The target is a bacterial phosphatidylethanolamine-binding protein.

Target sequence: MTIKSPAFEQNQSIPVLYTCEGDDINPSLVFSDIPENTKSLALIMSDPDAPRGTFTHWLIWNISPELTEIEENEWPEGAEQGLNDGGSLGYMGPCPGQGIHHYHFTLYALSKKLDVNSNIKKEGLEREIETCLIEKAELMGLYRRQN

Starting minibinder sequence: QEEEEEEENLTPEEREEARREYRRQVYRALLFRLIYQLAEKMDPEDREEFMEELDEALSNGVSKKEIYKLYQEAKKYLKRNRPPERDD

Predicted complex (target, then binder):
């Protein structure tokens, strides 16, 4: 299983459009080689370089295993989004205070759909994922504040 | 746990659709709450402009997709005055 973005390469800069210095919308993400027995996908975007510990930028689950792409600025039909660590629903873009931060988009293939509340936190979602995880894959992008 | 919250006469398919509908309502209510919270943080001129957009959308009926678009728009209004500090 792989996760890629047409907007940036693995280990390269995330374009400003998808950050606090741009429109603060999710980039397009493309999924490939999803395991055959997958019943749902989940994705967690996080920044482990944030000064107060890992910051959760995006929680999304119950993505259809038939979905090959999340488009730019899209809430996929049937998918559910949670509150990020900034208190907003869905995606919150990179906004590092100093230096280059590493933003991890971790895709999880799951053997069942999840039944969790919209106020679930990253740790709670990870515990649910662990009970039914088939495979995971990661895309990492970089960002340094431009201004 | 399900026996307290769900209609016992429903088929598995009907229960699943009822859960989907419930979650749609939860997300709709959450989005509206967040929109109004963001609007309260806007400068008075921006808030007036945004509330005019919101009122027009509500007059025409709103789908979940349109409410999410309004939520994204409200965030853009606040970004015009950039919060004092973020580091994430």

All structures and outcomes described here are computed predictions, and none has been measured in an experiment.

What happens with R19K, given that the binder's Arg19, on helix 2, lies against the target's Asp115 and forms a salt bridge with it? The mutant ranks about level with the starting design, which remains the parent for the next mutation. Lys19 keeps the positive charge but finds no lasting partner, so this salt bridge seems dispensable here.

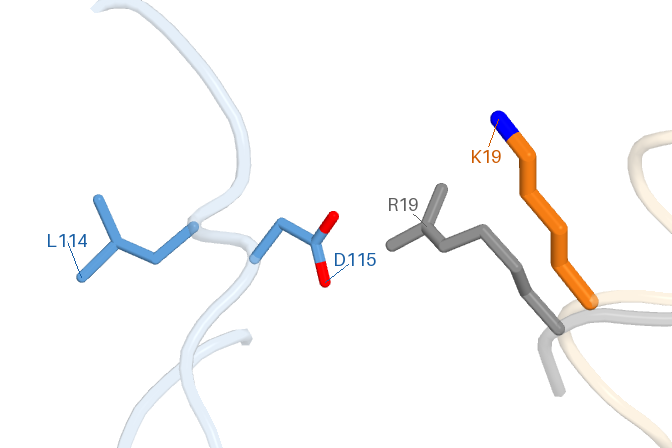
R19K near the target's Leu114 and Asp115, with the old side chain in gray, the new one in orange and target residues in blue. Throughout, dashed lines are the polar contacts of just the one model drawn; a bond that most other predictions lack is treated as absent in the text.

How does the binder respond to L30E+L31Y, which replaces neighboring helix 2 leucines that both rest on the target's Leu89? The result is a predicted loss, and the mutant is dropped. It cannot be placed on the target with confidence. A carboxylate may be unwelcome beside a nonpolar side chain, or the tyrosine may be too bulky; the pair does not separate these possibilities.

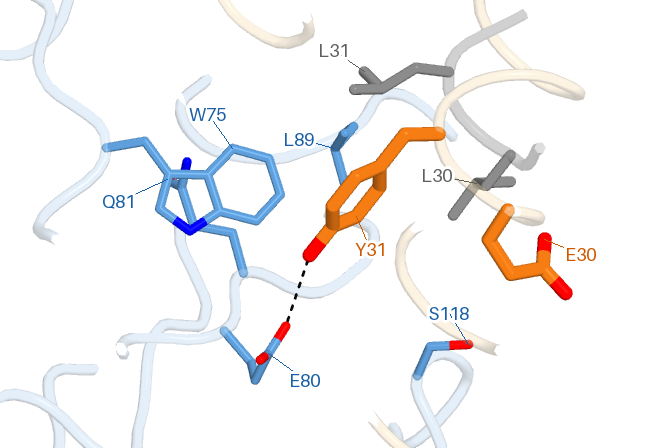
L30E+L31Y with the target's Trp75, Glu80, Gln81, Leu89 and Ser118.

What does D88N do at the binder's C-terminus, where Asp88 sits against the target's Phe55 and His57 and hydrogen-bonds through its backbone to His57, Tyr103 and Cys95? The ranking hardly moves, and the parent stays. Asn88 preserves all these contacts, which suggests that shape and backbone matter more here than side-chain charge.

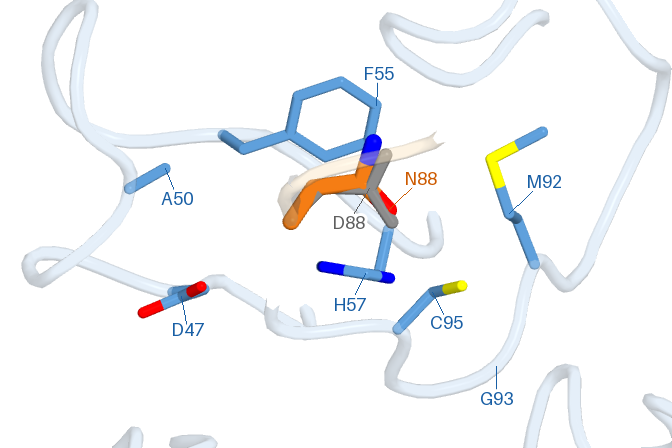
D88N among target residues including Phe55, His57 and Cys95.

What comes of R82L, in the binder's tail loop, where Arg82 has no persistent contact with the target? The mutant ranks far higher and becomes the parent. Leu82 makes no steady contact either, but helix 2 settles differently: the binder's Val26 now meets the target's Asn117, and its Leu30 reaches Leu83 and Ser118. The binder's Arg20 also leaves the like-charged target Lys113, while hydrogen bonds from Arg23 to Val116 and from Tyr27 to Glu80 disappear. The benefit is probably indirect, and the contacts do not show how it arises from position 82.

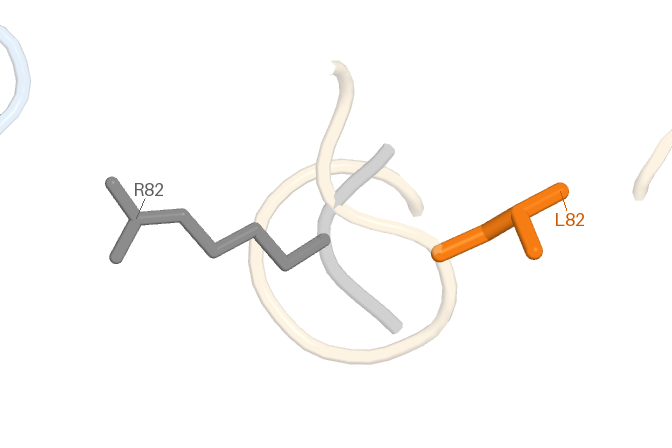
R82L, with the old binder overlaid on the new pose and no target residue near enough to draw.

What is the effect of Y71Q on helix 4, where Tyr71 lies over the target's Ser88 and Leu89 and hydrogen-bonds to the Leu89 backbone? It brings a large predicted loss, so Tyr71 stays. Gln71 keeps the hydrogen bond and the contact with Leu89, and the binder's Lys64 and Lys75 gain salt bridges, but its Arg19 and Arg23 no longer lie against the target's Asp115. The ring may help seat the helices in a way that a slimmer, flexible amide cannot.

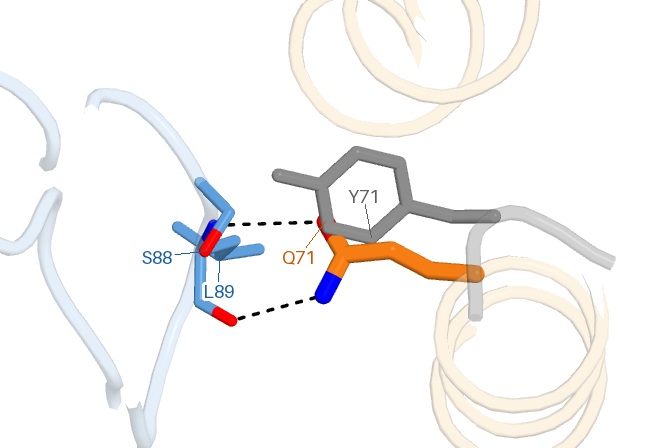
Y71Q beside the target's Ser88 and Leu89.

How does T11S+K65R fare? The binder's Thr11 is in a loop with no regular target contact, while Lys65, on helix 4, pairs with the target's Glu74, touches Trp75 and hydrogen-bonds to its backbone. The mutant is about equal by the score and is not kept. Ser11 also stays off the target, and Arg65 adds a salt bridge to Glu77 without evident benefit, perhaps because surface charges are already well solvated.

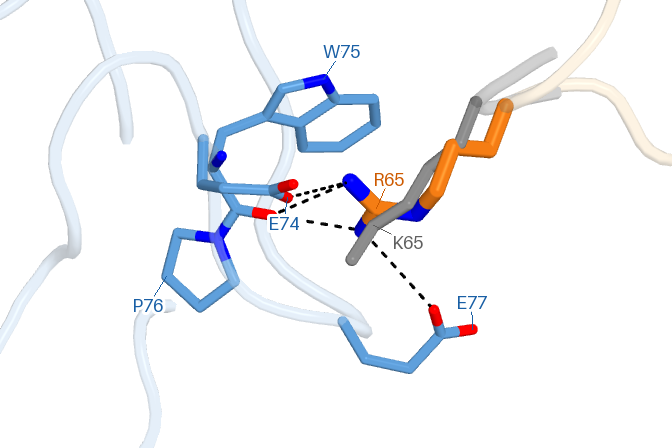
The K65R mutation of this pair, with the target's Glu74, Trp75, Pro76 and Glu77.

What about K65R alone, replacing the same lysine at the target's Glu74 and Trp75? No real change is predicted, and the parent stands. Arg65 reproduces the lysine's contacts, this time without reaching Glu77. Either long, positive side chain appears to serve.

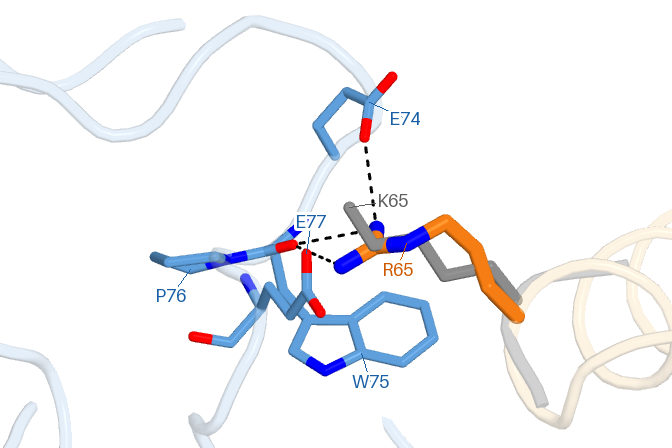
K65R alongside target residues Glu74 to Glu77.

Does P84I matter, at a proline in the binder's tail that has no stable contact with the target? The mutant ranks with the parent and is set aside. Ile84 finds no partner either, so the proline's backbone restraint seems unnecessary for this pose.

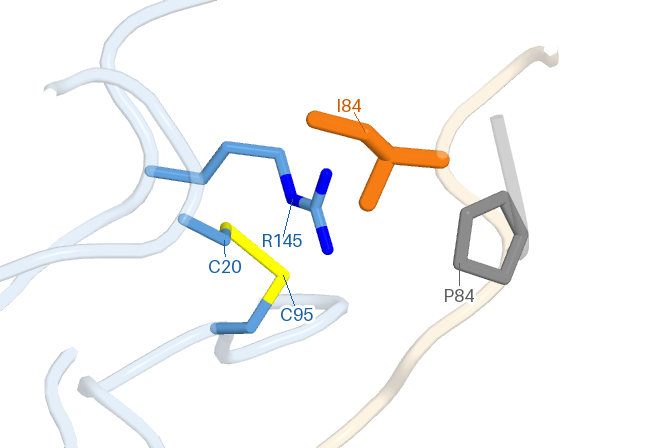
P84I, with the old binder superimposed on the new pose, near the target's Cys20, Cys95 and Arg145.

What follows from L30Y, now that the binder's Leu30 nestles among the target's Leu83, Leu89 and Ser118? The mutant is predicted to bind much more weakly and is discarded. Tyr30 only grazes Leu83, and the binder's Arg19 loses the target's Asp115, although Leu31 picks up Trp75. The long, rigid ring probably cannot fit where the leucine does and displaces helix 2.

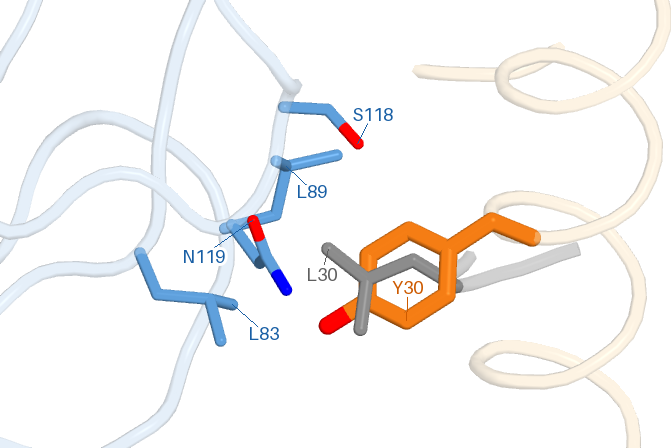
L30Y with the target's Leu83, Leu89, Ser118 and Asn119.

Where does R19E+K65R land, changing both the arginine paired with the target's Asp115 and the lysine at its Glu74 and Trp75? It is far inferior by the score, and the parent is retained. Glu19 has no lasting contact, Arg65 holds only Glu74, and the binder's Arg23 stops resting on Asp115. Since K65R alone is neutral in this parent, R19E is the likely cause. Lysine at 19 also loses the salt bridge, yet is tolerated in the starting design, which points to repulsion between glutamate and Asp115.

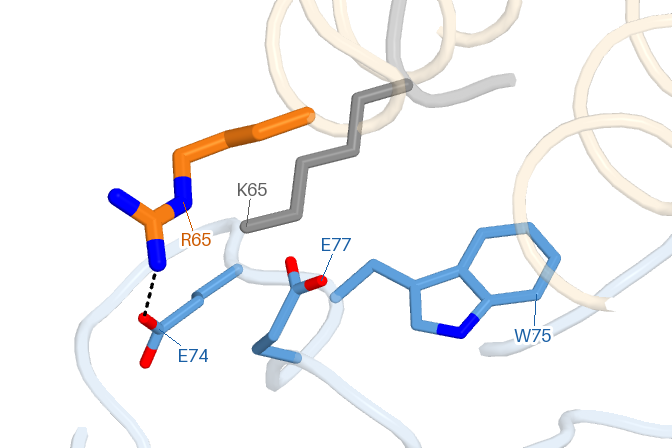
K65R, one mutation of this pair, with the target's Glu74, Trp75 and Glu77.

What results from Y27F+K64A? On helix 2, Tyr27 contacts the target's Trp75, Leu89 and Ser118, and on helix 4, Lys64 leans on Trp75. This is a predicted gain, and the mutant becomes the parent, with R82L carried along. Phe27 keeps the tyrosine's partners, whereas Ala64 just brushes Trp75. Removing a hydroxyl that no longer bonds to the target's Glu80 may make the ring easier to bury, or trimming the lysine may relieve crowding. Neither mutation is tested alone, so the credit goes to the pair.

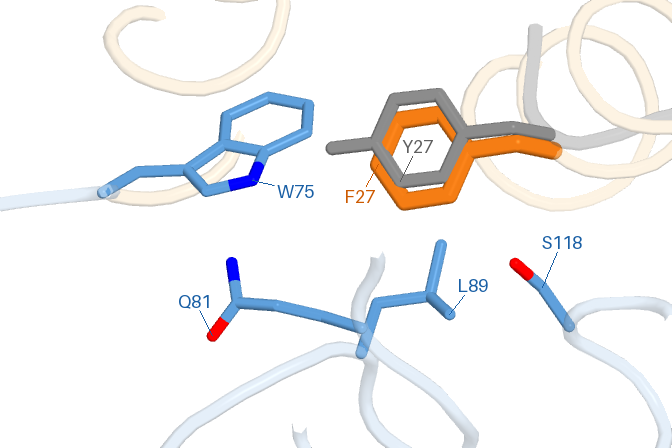
Y27F, from this pair, with the target's Trp75, Gln81, Leu89 and Ser118.

How does P84I behave in this parent, where Pro84 still makes no regular target contact? The ranking is essentially unchanged, and the proline stays. Ile84 remains out of contact, and the binder's Leu30 slips off the target's Leu89 at no evident cost. Position 84 seems to be mainly a connector.

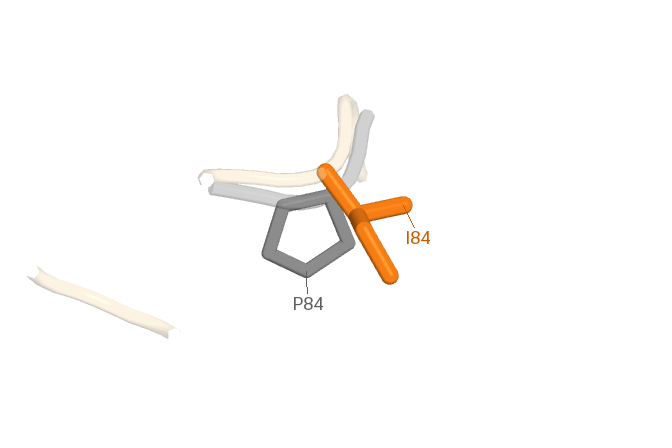
P84I, with no target residue within drawing distance.

What does Y71Q+D88N yield, altering both the tyrosine on the target's Leu89 and the terminal aspartate at its Phe55 and His57? The mutant ranks lower and is not adopted. Asn88 keeps the aspartate's contacts, and Gln71 touches Ser88 and Leu89 with the hydrogen bond intact. Helix 2 shifts, however, and the binder's Arg20 replaces Arg19 at the target's Asp115. The earlier single mutants make Y71Q the likelier cause.

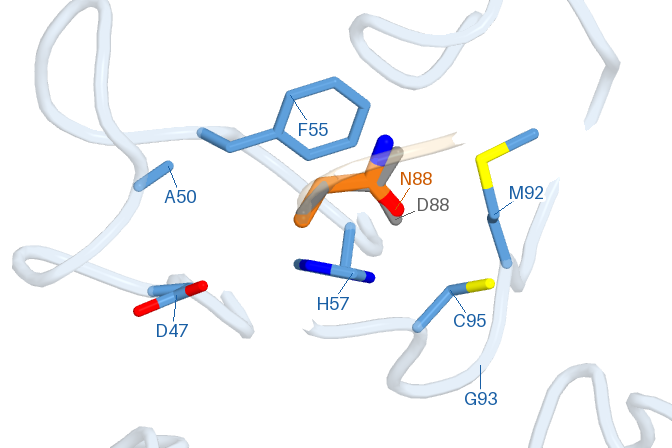
The D88N mutation of this pair, with target residues including Phe55, His57 and Cys95.

And Y71Q by itself in this parent, where Tyr71 covers the target's Leu89 and bonds to its backbone? It is expected to hurt, so the parent holds. Gln71 keeps both interactions, but Arg20 again takes over the target's Asp115, and the binder's Glu16 comes close to that like charge. Y71Q is thus enough for a loss without D88N, apparently because the hydrogen bond cannot stand in for the ring.

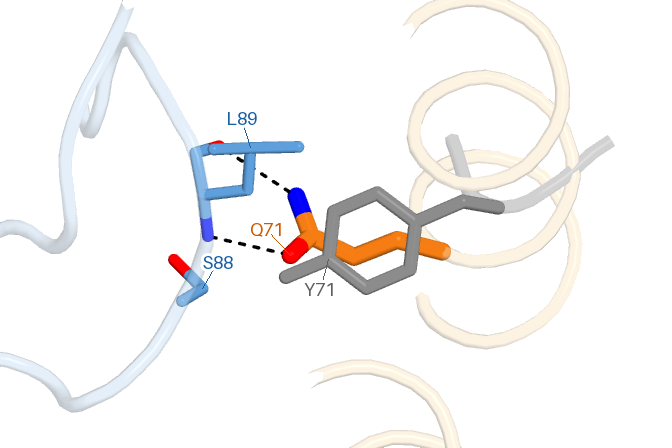
Y71Q next to Ser88 and Leu89 of the target.

What is the outcome of F27I+K79Q? The binder's Phe27 spans the target's Trp75, Leu89 and Ser118, while Lys79, on helix 4, touches Cys20 and hydrogen-bonds to the backbones of Cys20 and Gly22. The mutant ranks far lower and is left behind. Gln79 preserves those contacts and adds Asp24, but Ile27 reaches only Trp75, and the binder's Arg19 parts from Asp115. A shorter, branched side chain plausibly fails to span the patch, though losing the charge at 79 near acidic target residues could also contribute.

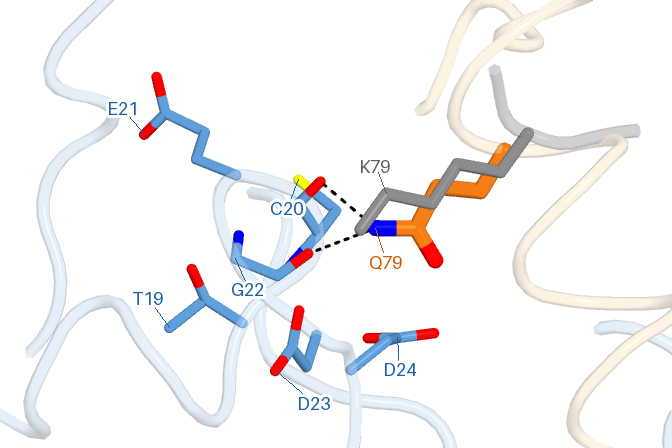
K79Q, from this pair, beside target residues Thr19 to Asp24.

Does K65R make a difference in this parent, where Lys65 pairs with the target's Glu77, touches Trp75 and bonds to its backbone? The two are roughly tied by the score, so lysine is kept. Arg65 retains these contacts and adds a hydrogen bond to the Pro76 backbone. Extra polar contacts at this position again seem to count for little.

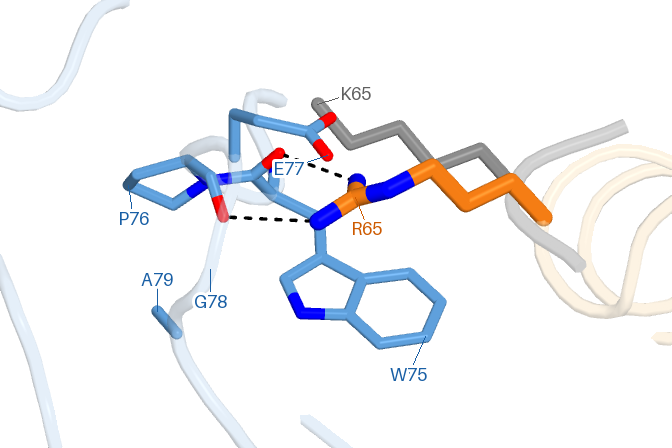
K65R along target residues Trp75 to Ala79.

How does Y22H+Y71Q compare, with Tyr22 of helix 2 resting on the target's Asn117 and Tyr71 on its Leu89? The mutant is predicted to bind more weakly and is not taken forward. His22 has no steady partner, Gln71 stays on Leu89 and touches Ser88, and the binder's Arg19 once more leaves Asp115. Y71Q alone gives a similar loss, so the part played by Y22H is unresolved.

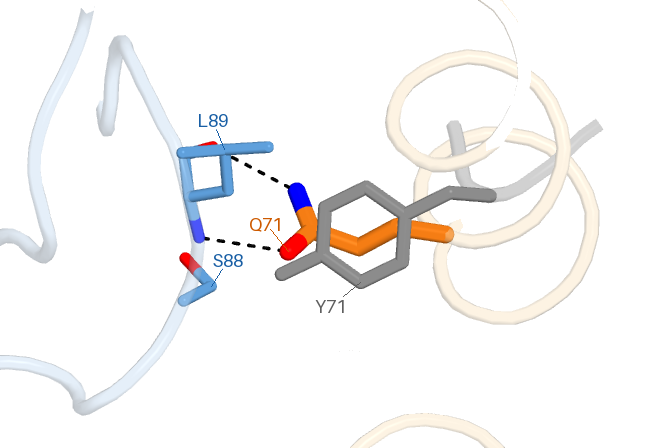
The Y71Q mutation of this pair, with the target's Ser88 and Leu89.

The best design overall is R82L+Y27F+K64A, which ranks far above the starting design and has a confidently predicted interface.

Final sequence: QEEEEEEENLTPEEREEARREYRRQVFRALLFRLIYQLAEKMDPEDREEFMEELDEALSNGVSAKEIYKLYQEAKKYLKRNLPPERDD

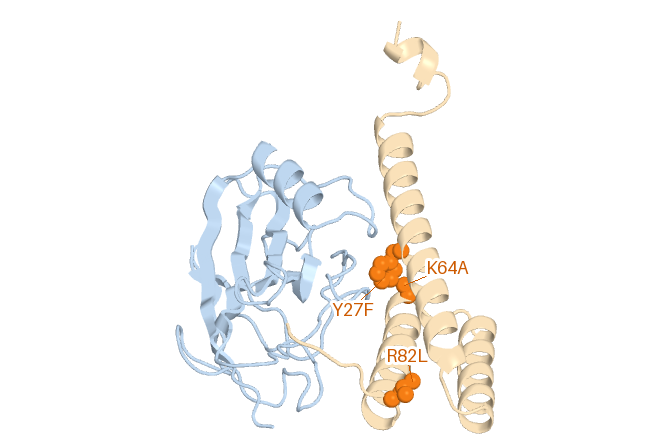
The final complex, with the target in pale blue, the binder in pale orange and side chains that differ from the start as orange spheres.

The predictions favor a binder that covers the target's Trp75, Leu83 and Leu89 with well-fitted nonpolar and aromatic side chains. That means phenylalanine at binder position 27, leucine at 30 and tyrosine at 71, supported by Leu31, Leu34 and Tyr68. They disfavor tyrosine at 30 and glutamine at 71, as well as the pairs L30E+L31Y and F27I+K79Q.

Around this patch, the modelled interface sets positive side chains against acidic ones: the binder's Arg19 and Arg23 face the target's Asp115 and Glu80, and lysine or arginine at 65 faces Glu77. A negative charge at 19 appears best avoided. Binder position 64 need not be long, since alanine does well there in combination with Phe27.

The binder's Arg86, Asp87 and Asp88 supply a second anchor, reaching the target's Phe55, His57, Cys95 and Tyr103 with much help from backbone hydrogen bonds, and asparagine serves about as well as aspartate at 88. In the loop leading there, position 84 accepts proline or isoleucine, while the predictions strongly favor leucine over arginine at 82, even though neither makes steady contact with the target.